# Shaping a nanobody interface against an ABM domain

The target was an ABM domain-containing protein from Bacillaceae, possibly a single domain of a longer chain. Its binding site was a largely hydrophobic surface formed by helices, strands and a loop.

Target sequence: MLIIHAKSFVKPEFKEEYLEKVNVMIAGSRKEEGNVSYSLFQDTENENAFMMVEVWRDAEAVALHEKSDHFVQFVTNAKEFFSAPLELKVFAGEEAKLS

Starting nanobody: QVQLVESGGGLVQPGGSLRLSCVASGFTGPFALFQSDGWFRQAPGKEREGLSRIDINNPDFTSYSDSVKGRFTISRDNAKNTVYLQMNSLKPEDTAVYYCARFPPPGYGSGRADYWGQGTQVTVSS

Predicted structure:
């Protein structure tokens, strides 16, 4: 599995439009066969910072996601919303079982 | 086949200007849209120095080292997959081999450049 933390920094004046458009991307992403989960979180210490926490089956699933209409539409149409570059962390592994 | 190819180097007098170009090809796969391009230089007997960086998806996100800030400008033409370095007010100490490089997304991996061009020579002398 791949776990992705994608942190976005949003201009205050575009926050509502960002949230409207990102919800469309979330809905599309969750329909992808290779998606295990896809959820957006807001930083409680910075209301303009958001993290997408994504779990994908493998790297092929991520490659298909980045070619999807909902991803490409969002990235193309959302450039002006951001005050800083995306911060991305990617982890490979499996969910640990606590016995 | 990932490739970065620099051009535009040469000989120039102090105070002059040059524009370097770097054409990228073969960059596909996950996270390609979140990569960035940068320019580095290495003078004889010195360590390679980072000069400037630009985000591929949003070219308004740029950074510069203190040694070139105000004199050099990084820019990108995404339609041509080409990054530029406009170098103004050139000094003899700017003489070096200049390299373009491709970085992984911010916060991903080591933060170091993953791919490098062959380099182009810039010589500033009277």
């Amino acid at each position: 599995m791949l776990i992705i933390h994608a942190k976005s920094f949003v201009k205050p004046e575009f926050k509502e439009e960002y949230l409207e458009k990102v919800n469309v991307m979330i809905a599309g992403s969750r329909k992808e066969e290779g998606n295990v989960s896809y959820s957006l979180f807001q930083d409680t210490e910075n209301e303009n910072a958001f993290m997408m926490v994504e779990v994908w089956r493998d790297a092929e699933a991520v490659a298909l996601h980045e070619k999807s209409d909902h991803f490409v539409q969002f990235v193309t149409n959302a450039k002006e919303f951001f005050s800083a570059p995306l911060e991305l962390k990617v982890f490979a592994g499996e969910e640990a079982k606590l016995s | 086949q990932v490739q970065l190819v620099e051009s535009g180097g040469g000989l120039v007098q102090p105070g002059g200007s040059l524009r370097l170009s770097c054409v990228a090809s073969g960059f596909t796969g996950p996270f390609a849209l979140f990569q960035s391009d940068g320019w580095f230089r290495q003078a004889p007997g010195k360590e390679r120095e980072g000069l400037s960086r630009i985000d591929i998806n949003n070219p308004d996100f740029t950074s510069y080292s203190d040694s070139v800030k105000g004199r050099f400008t990084i820019s990108r033409d995404n339609a041509k997959n080409t990054v530029y370095l406009q170098m103004n007010s050139l000094k003899p100490e700017d003489t070096a081999v200049y390299y373009c490089a491709r970085f992984p997304p911010p916060g991903y991996g080591s933060g170091r450049a993953d791919y490098w061009g062959q380099g182009t020579q810039v010589t500033v002398s009277s």

Residues are numbered sequentially along each chain, not by an antibody scheme. All structures and outcomes here were computed, so they are plausible predictions that no measurement has confirmed.

At the start, the binder's CDR1 lay against the target's helices and strands, CDR2 met the loop around target Pro85, and CDR3 followed the strand carrying target Leu88. Each candidate was made from the best design so far, called the parent, and compared with it.

## CDR3 along the strand, CDR1 beside the helix

The first candidate carried Pro106Tyr, replacing a CDR3 proline whose backbone hydrogen-bonded to that of target Leu88. It ranked worse than the parent. No reliable binding pose emerged, so contacts could not explain why. In this version of the loop, a bulky ring in place of a rigid proline may have been hard to accommodate.

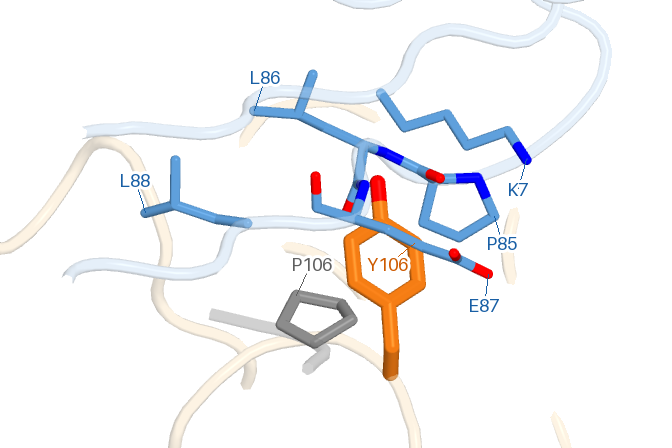
Pro106Tyr laid onto the parent's pose, with the old side chain in gray, the new one in orange and target residues, including Pro85, Glu87 and Leu88, in blue. Here and below, any dashes link polar atoms that lie close in one sampled model; only those that persist from model to model count as bonds in the text.

Tyr108Ser changed a CDR3 residue that rested on target Leu88 and Val90 and shared a backbone hydrogen bond with Leu88. The modelled interface improved, and this candidate became the parent. Serine kept the bond but gave up the packing. Elsewhere, binder Leu33 now met target Val75, and binder Asn57 gained a backbone hydrogen bond to target Lys79. Removing the ring may have let the other loops settle closer.

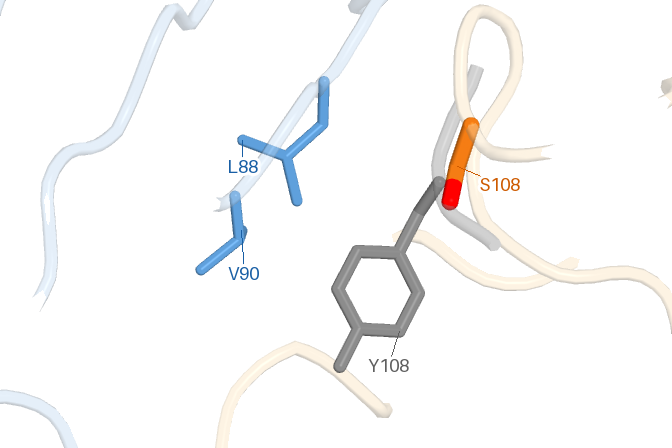
Tyr108Ser beside target Leu88 and Val90.

Pro30Tyr + Gly107Glu altered a CDR1 proline lying against target Val62 and a CDR3 glycine that only grazed target Leu88 and Lys89. Predicted binding was far weaker, and the nanobody could not be placed with confidence. Proline and glycine both have unusual backbone preferences, so either change could have distorted its loop.

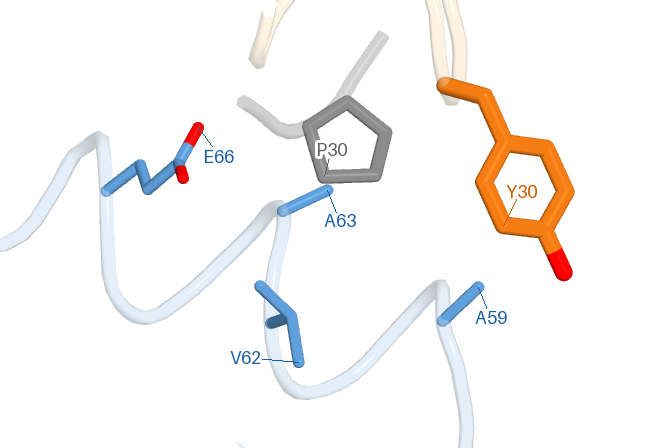
Pro30Tyr laid onto the parent's pose near target Ala59, Val62, Ala63 and Glu66.

Pro106Met replaced the proline that, in this parent, touched target Glu87 as well as bonding to the backbone of target Leu88. The change was predicted to be advantageous and was carried forward. Methionine kept both interactions, while binder Ser108 lost its backbone bond to target Leu88. The contacts did not explain the gain, although a flexible, unbranched side chain may have fitted the strand more comfortably.

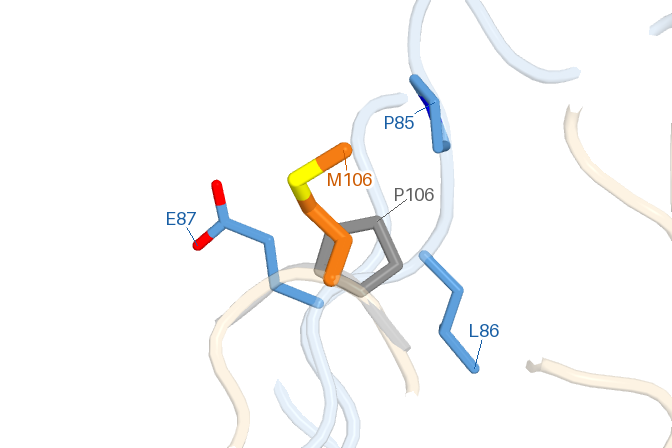
Pro106Met beside target Pro85, Leu86 and Glu87.

Ser108Trp put a large aromatic group where serine now only brushed target Leu88. The candidate ranked far worse and had no dependable pose. Together with the earlier preference for serine over tyrosine, this suggested that bulk was unwelcome at binder position 108, despite the hydrophobic surface nearby.

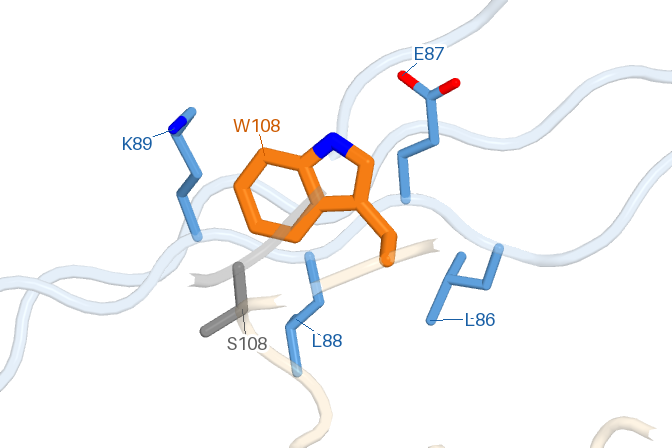
Ser108Trp laid onto the parent's pose along target Leu86 to Lys89.

## The target loop and the adjoining strand

Phe61Leu changed the CDR2 ring that lay across target Phe82, Ser83, Ala84 and Pro85. The candidate was predicted to bind far worse, and its placement was uncertain. Leucine is also hydrophobic, but it probably could not replace the broad, flat face that phenylalanine offered this loop.

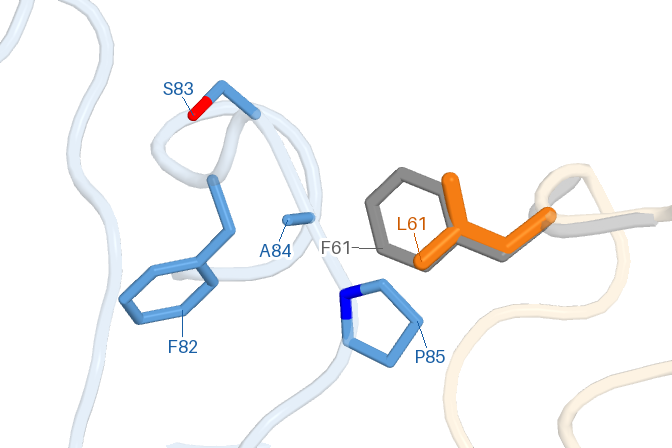
Phe61Leu laid onto the parent's pose against target Phe82 to Pro85.

Asp55Thr + Met106Tyr altered a CDR2 aspartate that scarcely reached target Pro85, along with the methionine that touched target Glu87 and bonded to Leu88. Predicted binding was stronger, and both changes passed into the parent. Binder Thr55 and Tyr106 each packed against target Pro85, and the tyrosine retained methionine's interactions, although binder Leu33 left target Val75.

An uncharged threonine and an aromatic face are both plausible partners for a proline ring, but neither change could be credited alone. Tyrosine at 106 had ranked worse than proline in the starting design, so its value probably depended on its surroundings, which now included binder Thr55 and Ser108.

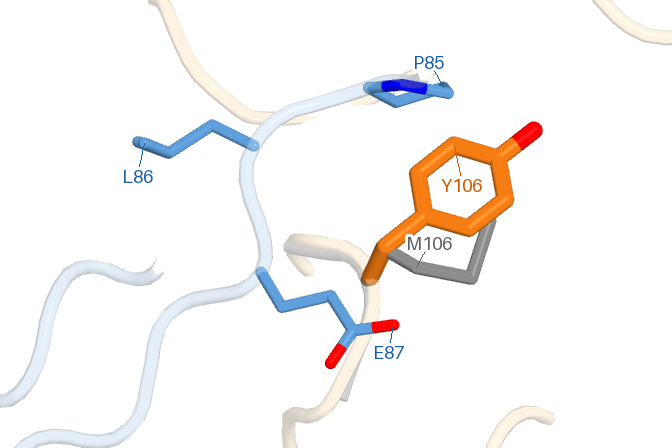
Met106Tyr beside target Pro85, Leu86 and Glu87.

Gly107Phe added a ring where glycine lightly touched target Glu87, Leu88 and Lys89. It was predicted to be severely damaging, leaving no trustworthy pose. The ring may have crowded the strand, or the loop may have needed a backbone shape that glycine adopts more easily.

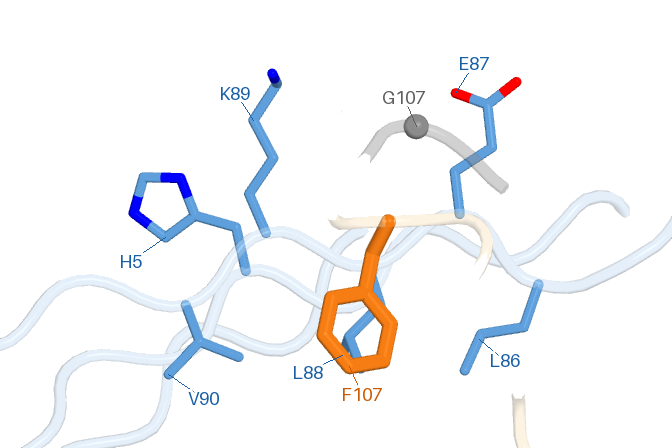
Gly107Phe laid onto the parent's pose near target His5 and Leu86 to Val90.

## The hydrophobic patch and its margins

Phe31Thr + Ser108Asp combined changes in CDR1 and CDR3. Binder Phe31 nestled among target Ile4, Val62, Leu88 and Val90, with a backbone hydrogen bond to target Glu66, whereas the serine only skimmed target Leu88. The candidate ranked far worse and gave no reliable pose. Losing a ring that bridged helix and strands was a likely cause, though the new charge could also have contributed.

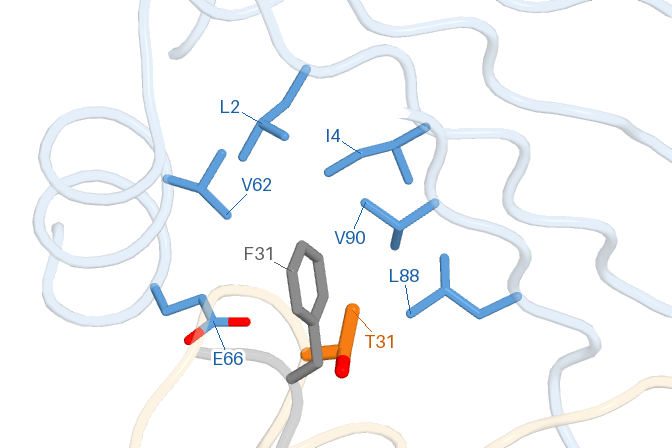
Phe31Thr among target Ile4, Val62, Glu66, Leu88 and Val90.

Pro30Leu + Phe61Ile replaced the proline on target Val62 and the ring spanning target Phe82 to Pro85. The modelled interface deteriorated sharply, and the pose shifted. The leucine still reached target Val62, but the isoleucine covered only target Ala84 and Pro85. Binder Leu33 lost the contact it had in the parent with target Phe71, and binder Asn57 lost its bond to target Lys79. The reduced coverage fitted a preference for a ring at 61, although the proline change may have shared the blame.

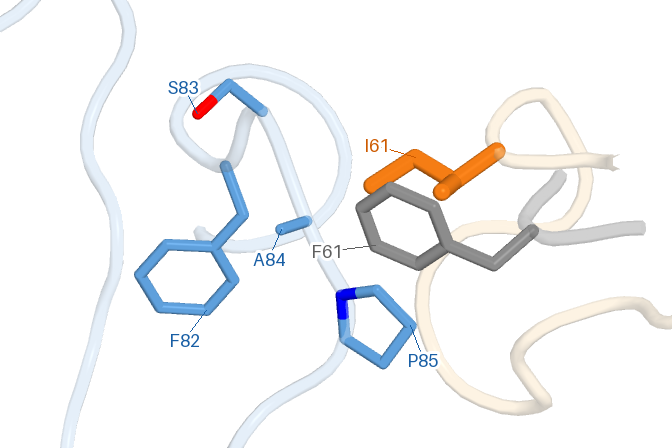
Phe61Ile against target Phe82, Ser83, Ala84 and Pro85.

Thr55Tyr + Asn58Ser lay wholly within CDR2. The threonine rested on target Pro85, while the asparagine leaned against target Lys79 and hydrogen-bonded to its backbone. Predicted binding was much weaker, with no convincing arrangement of the complex. Tyrosine may have been too large for the space, serine too short to make the bond, or both.

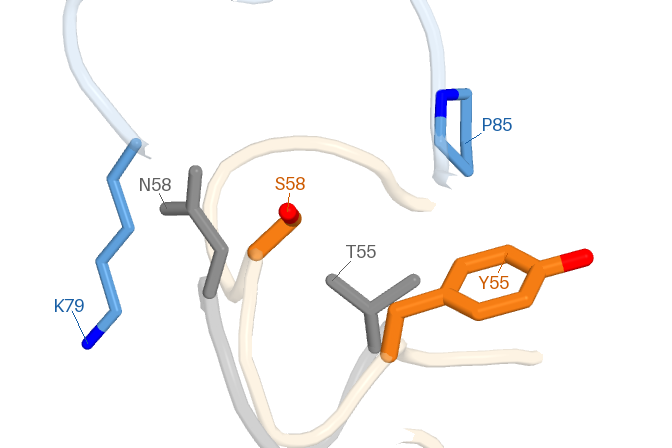
Thr55Tyr + Asn58Ser near target Lys79 and Pro85.

Asn57Ser + Pro105Leu changed the CDR2 residue with a backbone hydrogen bond to target Lys79 and a CDR3 proline seated on target Leu88. This candidate was predicted to bind far worse and could not be positioned reliably. A backbone bond can survive a new side chain if the loop keeps its shape, so altered loop geometry from either change was one possible explanation.

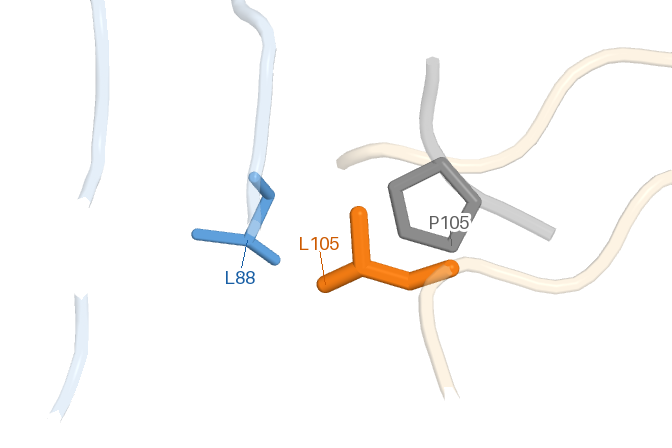
Pro105Leu laid onto the parent's pose beside target Leu88.

Pro30Asn placed a polar amide where the CDR1 proline met target Val62. The change was predicted to be highly damaging, and no firm pose was found. With this position now changed alone, it seemed likely that proline supplied a useful backbone restraint, a compact nonpolar partner for valine, or both.

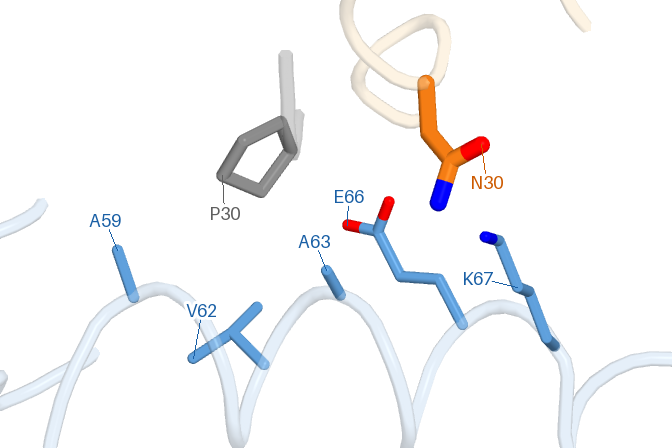
Pro30Asn laid onto the parent's pose near target Val62, Ala63 and Glu66.

Phe31Thr + Gly107Phe removed the ring among target Ile4, Val62, Leu88 and Val90, and added one where glycine grazed target Glu87 to Lys89. The pair ranked far worse, again without a dependable pose. Gly107Phe had been severely damaging alone, so this result could not establish the separate cost of losing binder Phe31.

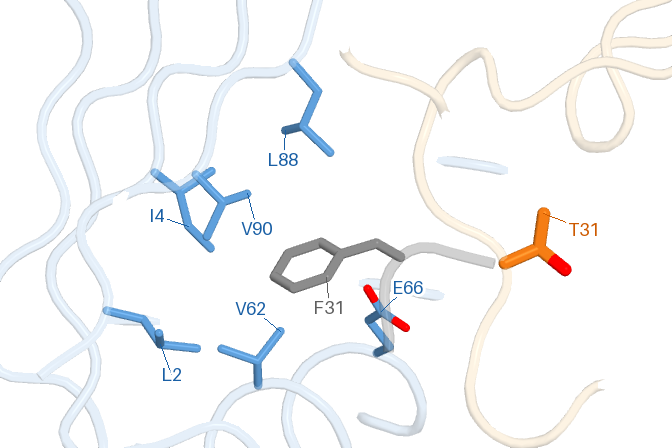
Phe31Thr laid onto the parent's pose among target Ile4, Val62, Leu88 and Val90.

## Around target Glu87 and Leu88

Gly107Ser introduced a small polar side chain where the binder lightly touched target Glu87, Leu88 and Lys89. The modelled interface deteriorated greatly. Serine merely brushed target Leu88, while binder Leu33 parted from target Phe71 and binder Asn57 lost its bond to target Lys79. These losses in other loops suggested that even a small addition here could alter how the whole nanobody sat.

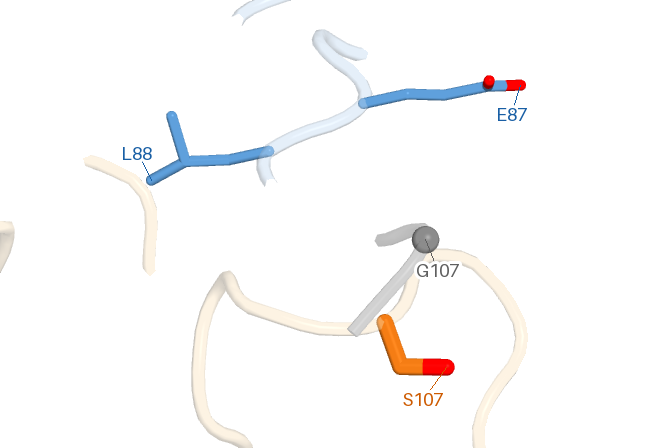
Gly107Ser beside target Glu87 and Leu88.

Gly107Asp put a negative charge at the same lightly contacting position, near target Glu87 and Lys89. Predicted binding was far weaker. Aspartate made no lasting contact, and binder Tyr106 lost both its packing on target Pro85 and Glu87 and its backbone bond to target Leu88. Repulsion from the glutamate may have contributed, but neutral replacements had also fared badly, pointing to a need for glycine's size or backbone freedom.

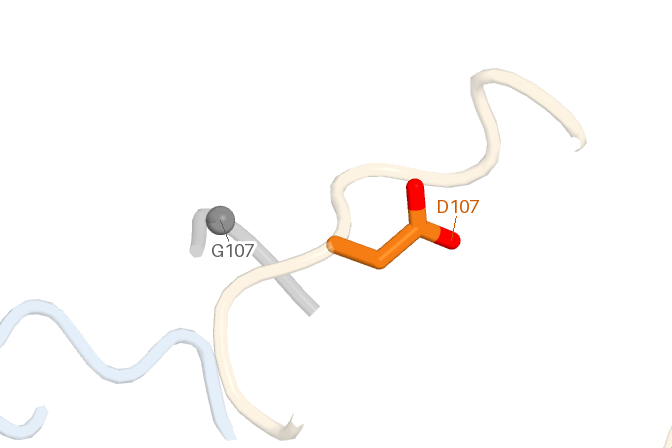
Gly107Asp, with the parent laid onto the candidate's pose and no target residue near enough to be drawn.

Tyr106Arg exchanged the ring that lay on target Pro85 and Glu87, at a position backbone-bonded to target Leu88, for a positive side chain. The candidate ranked worse. Arginine kept the backbone bond and the packing against target Glu87, and formed a salt bridge with that glutamate, but no longer covered target Pro85. Charge pairs on a surface compete with water, and this one apparently did not repay the lost packing.

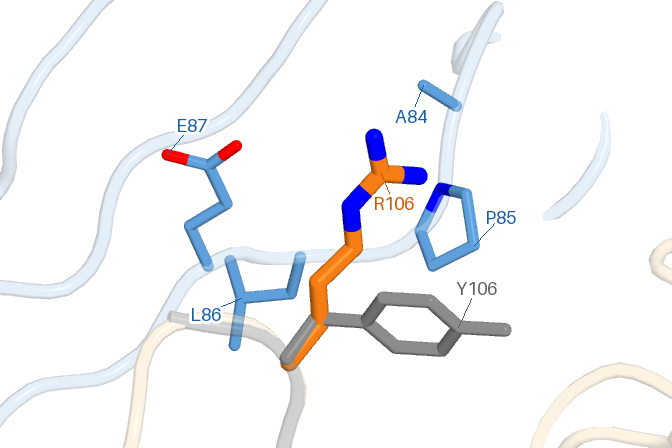
Tyr106Arg beside target Ala84, Pro85, Leu86 and Glu87.

Pro105Leu, now on its own, replaced the proline resting on target Leu88. The candidate was predicted to bind much worse, and its pose was unresolved. This change could therefore have accounted for the earlier result with Asn57Ser. Since leucine is also nonpolar, proline's shape and rigidity probably mattered more than hydrophobicity.

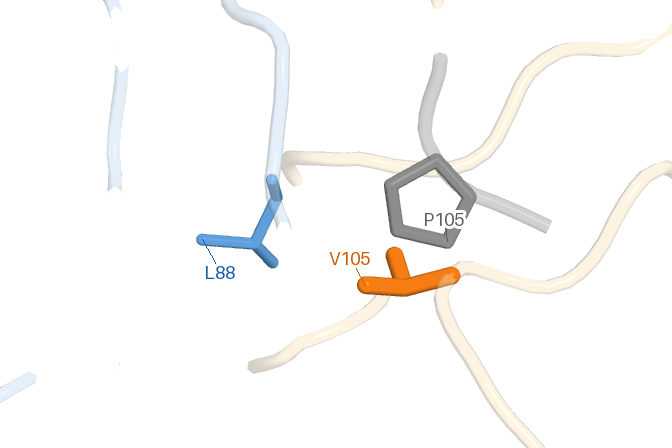
Pro105Val laid onto the parent's pose beside target Leu88.

Phe34Leu altered the CDR1 ring that touched target Phe71, Leu86 and Leu88. The modelled interface deteriorated severely. The new side chain still met both target leucines but no longer reached target Phe71. Binder Leu33 also lost that residue, and the bond from binder Asn57 to target Lys79 disappeared. The ring's reach and aromatic pairing had probably helped hold the binder against the helix.

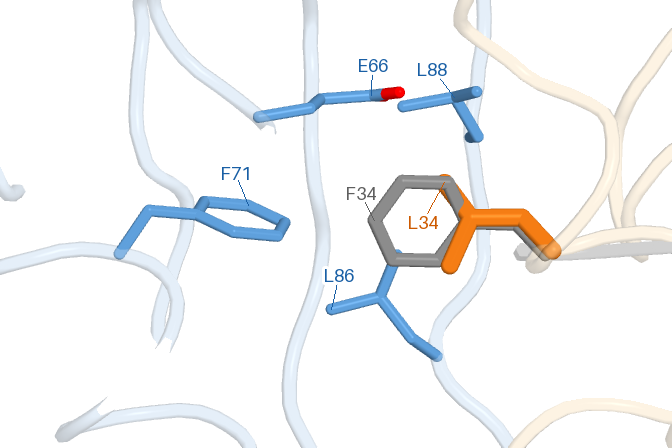
Phe34Leu among target Glu66, Phe71, Leu86 and Leu88.

## The whole interface

The best design was the candidate made by Asp55Thr + Met106Tyr. Relative to the start it carried Asp55Thr + Pro106Tyr + Tyr108Ser, and it ranked far better, with a confidently predicted interface.

Final nanobody: QVQLVESGGGLVQPGGSLRLSCVASGFTGPFALFQSDGWFRQAPGKEREGLSRITINNPDFTSYSDSVKGRFTISRDNAKNTVYLQMNSLKPEDTAVYYCARFPPYGSGSGRADYWGQGTQVTVSS

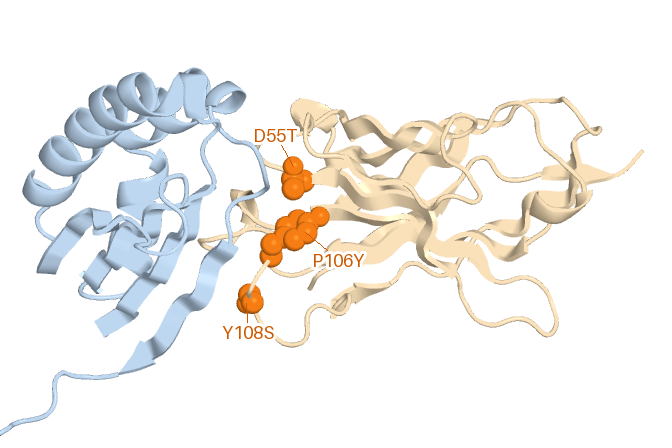
The final complex, with the target in pale blue, the binder in pale orange and the changed side chains Thr55, Tyr106 and Ser108 as orange spheres.

The predictions favored aromatic rings on this target's nonpolar surfaces: binder Phe31 between target Val62 and the strands, binder Phe34 reaching target Phe71, and binder Phe61 across the target loop. Leucine was a poor substitute at 34 and 61, while the case for Phe31 rested on its contacts and on paired changes. Binder Thr55 and Tyr106 were favored together around target Pro85. Hydrogen bonds completed the fit, from binder Asn57 and Asn58 to target Lys79, and between the backbones of binder Tyr106 and target Leu88.

The predictions also favored compact residues that probably shaped the binder's loops: proline at 30 and 105, glycine at 107 and serine at 108. They argued against any of the tested side chains at 107, large rings at 108, and trading the aromatic packing at 106 for a salt bridge.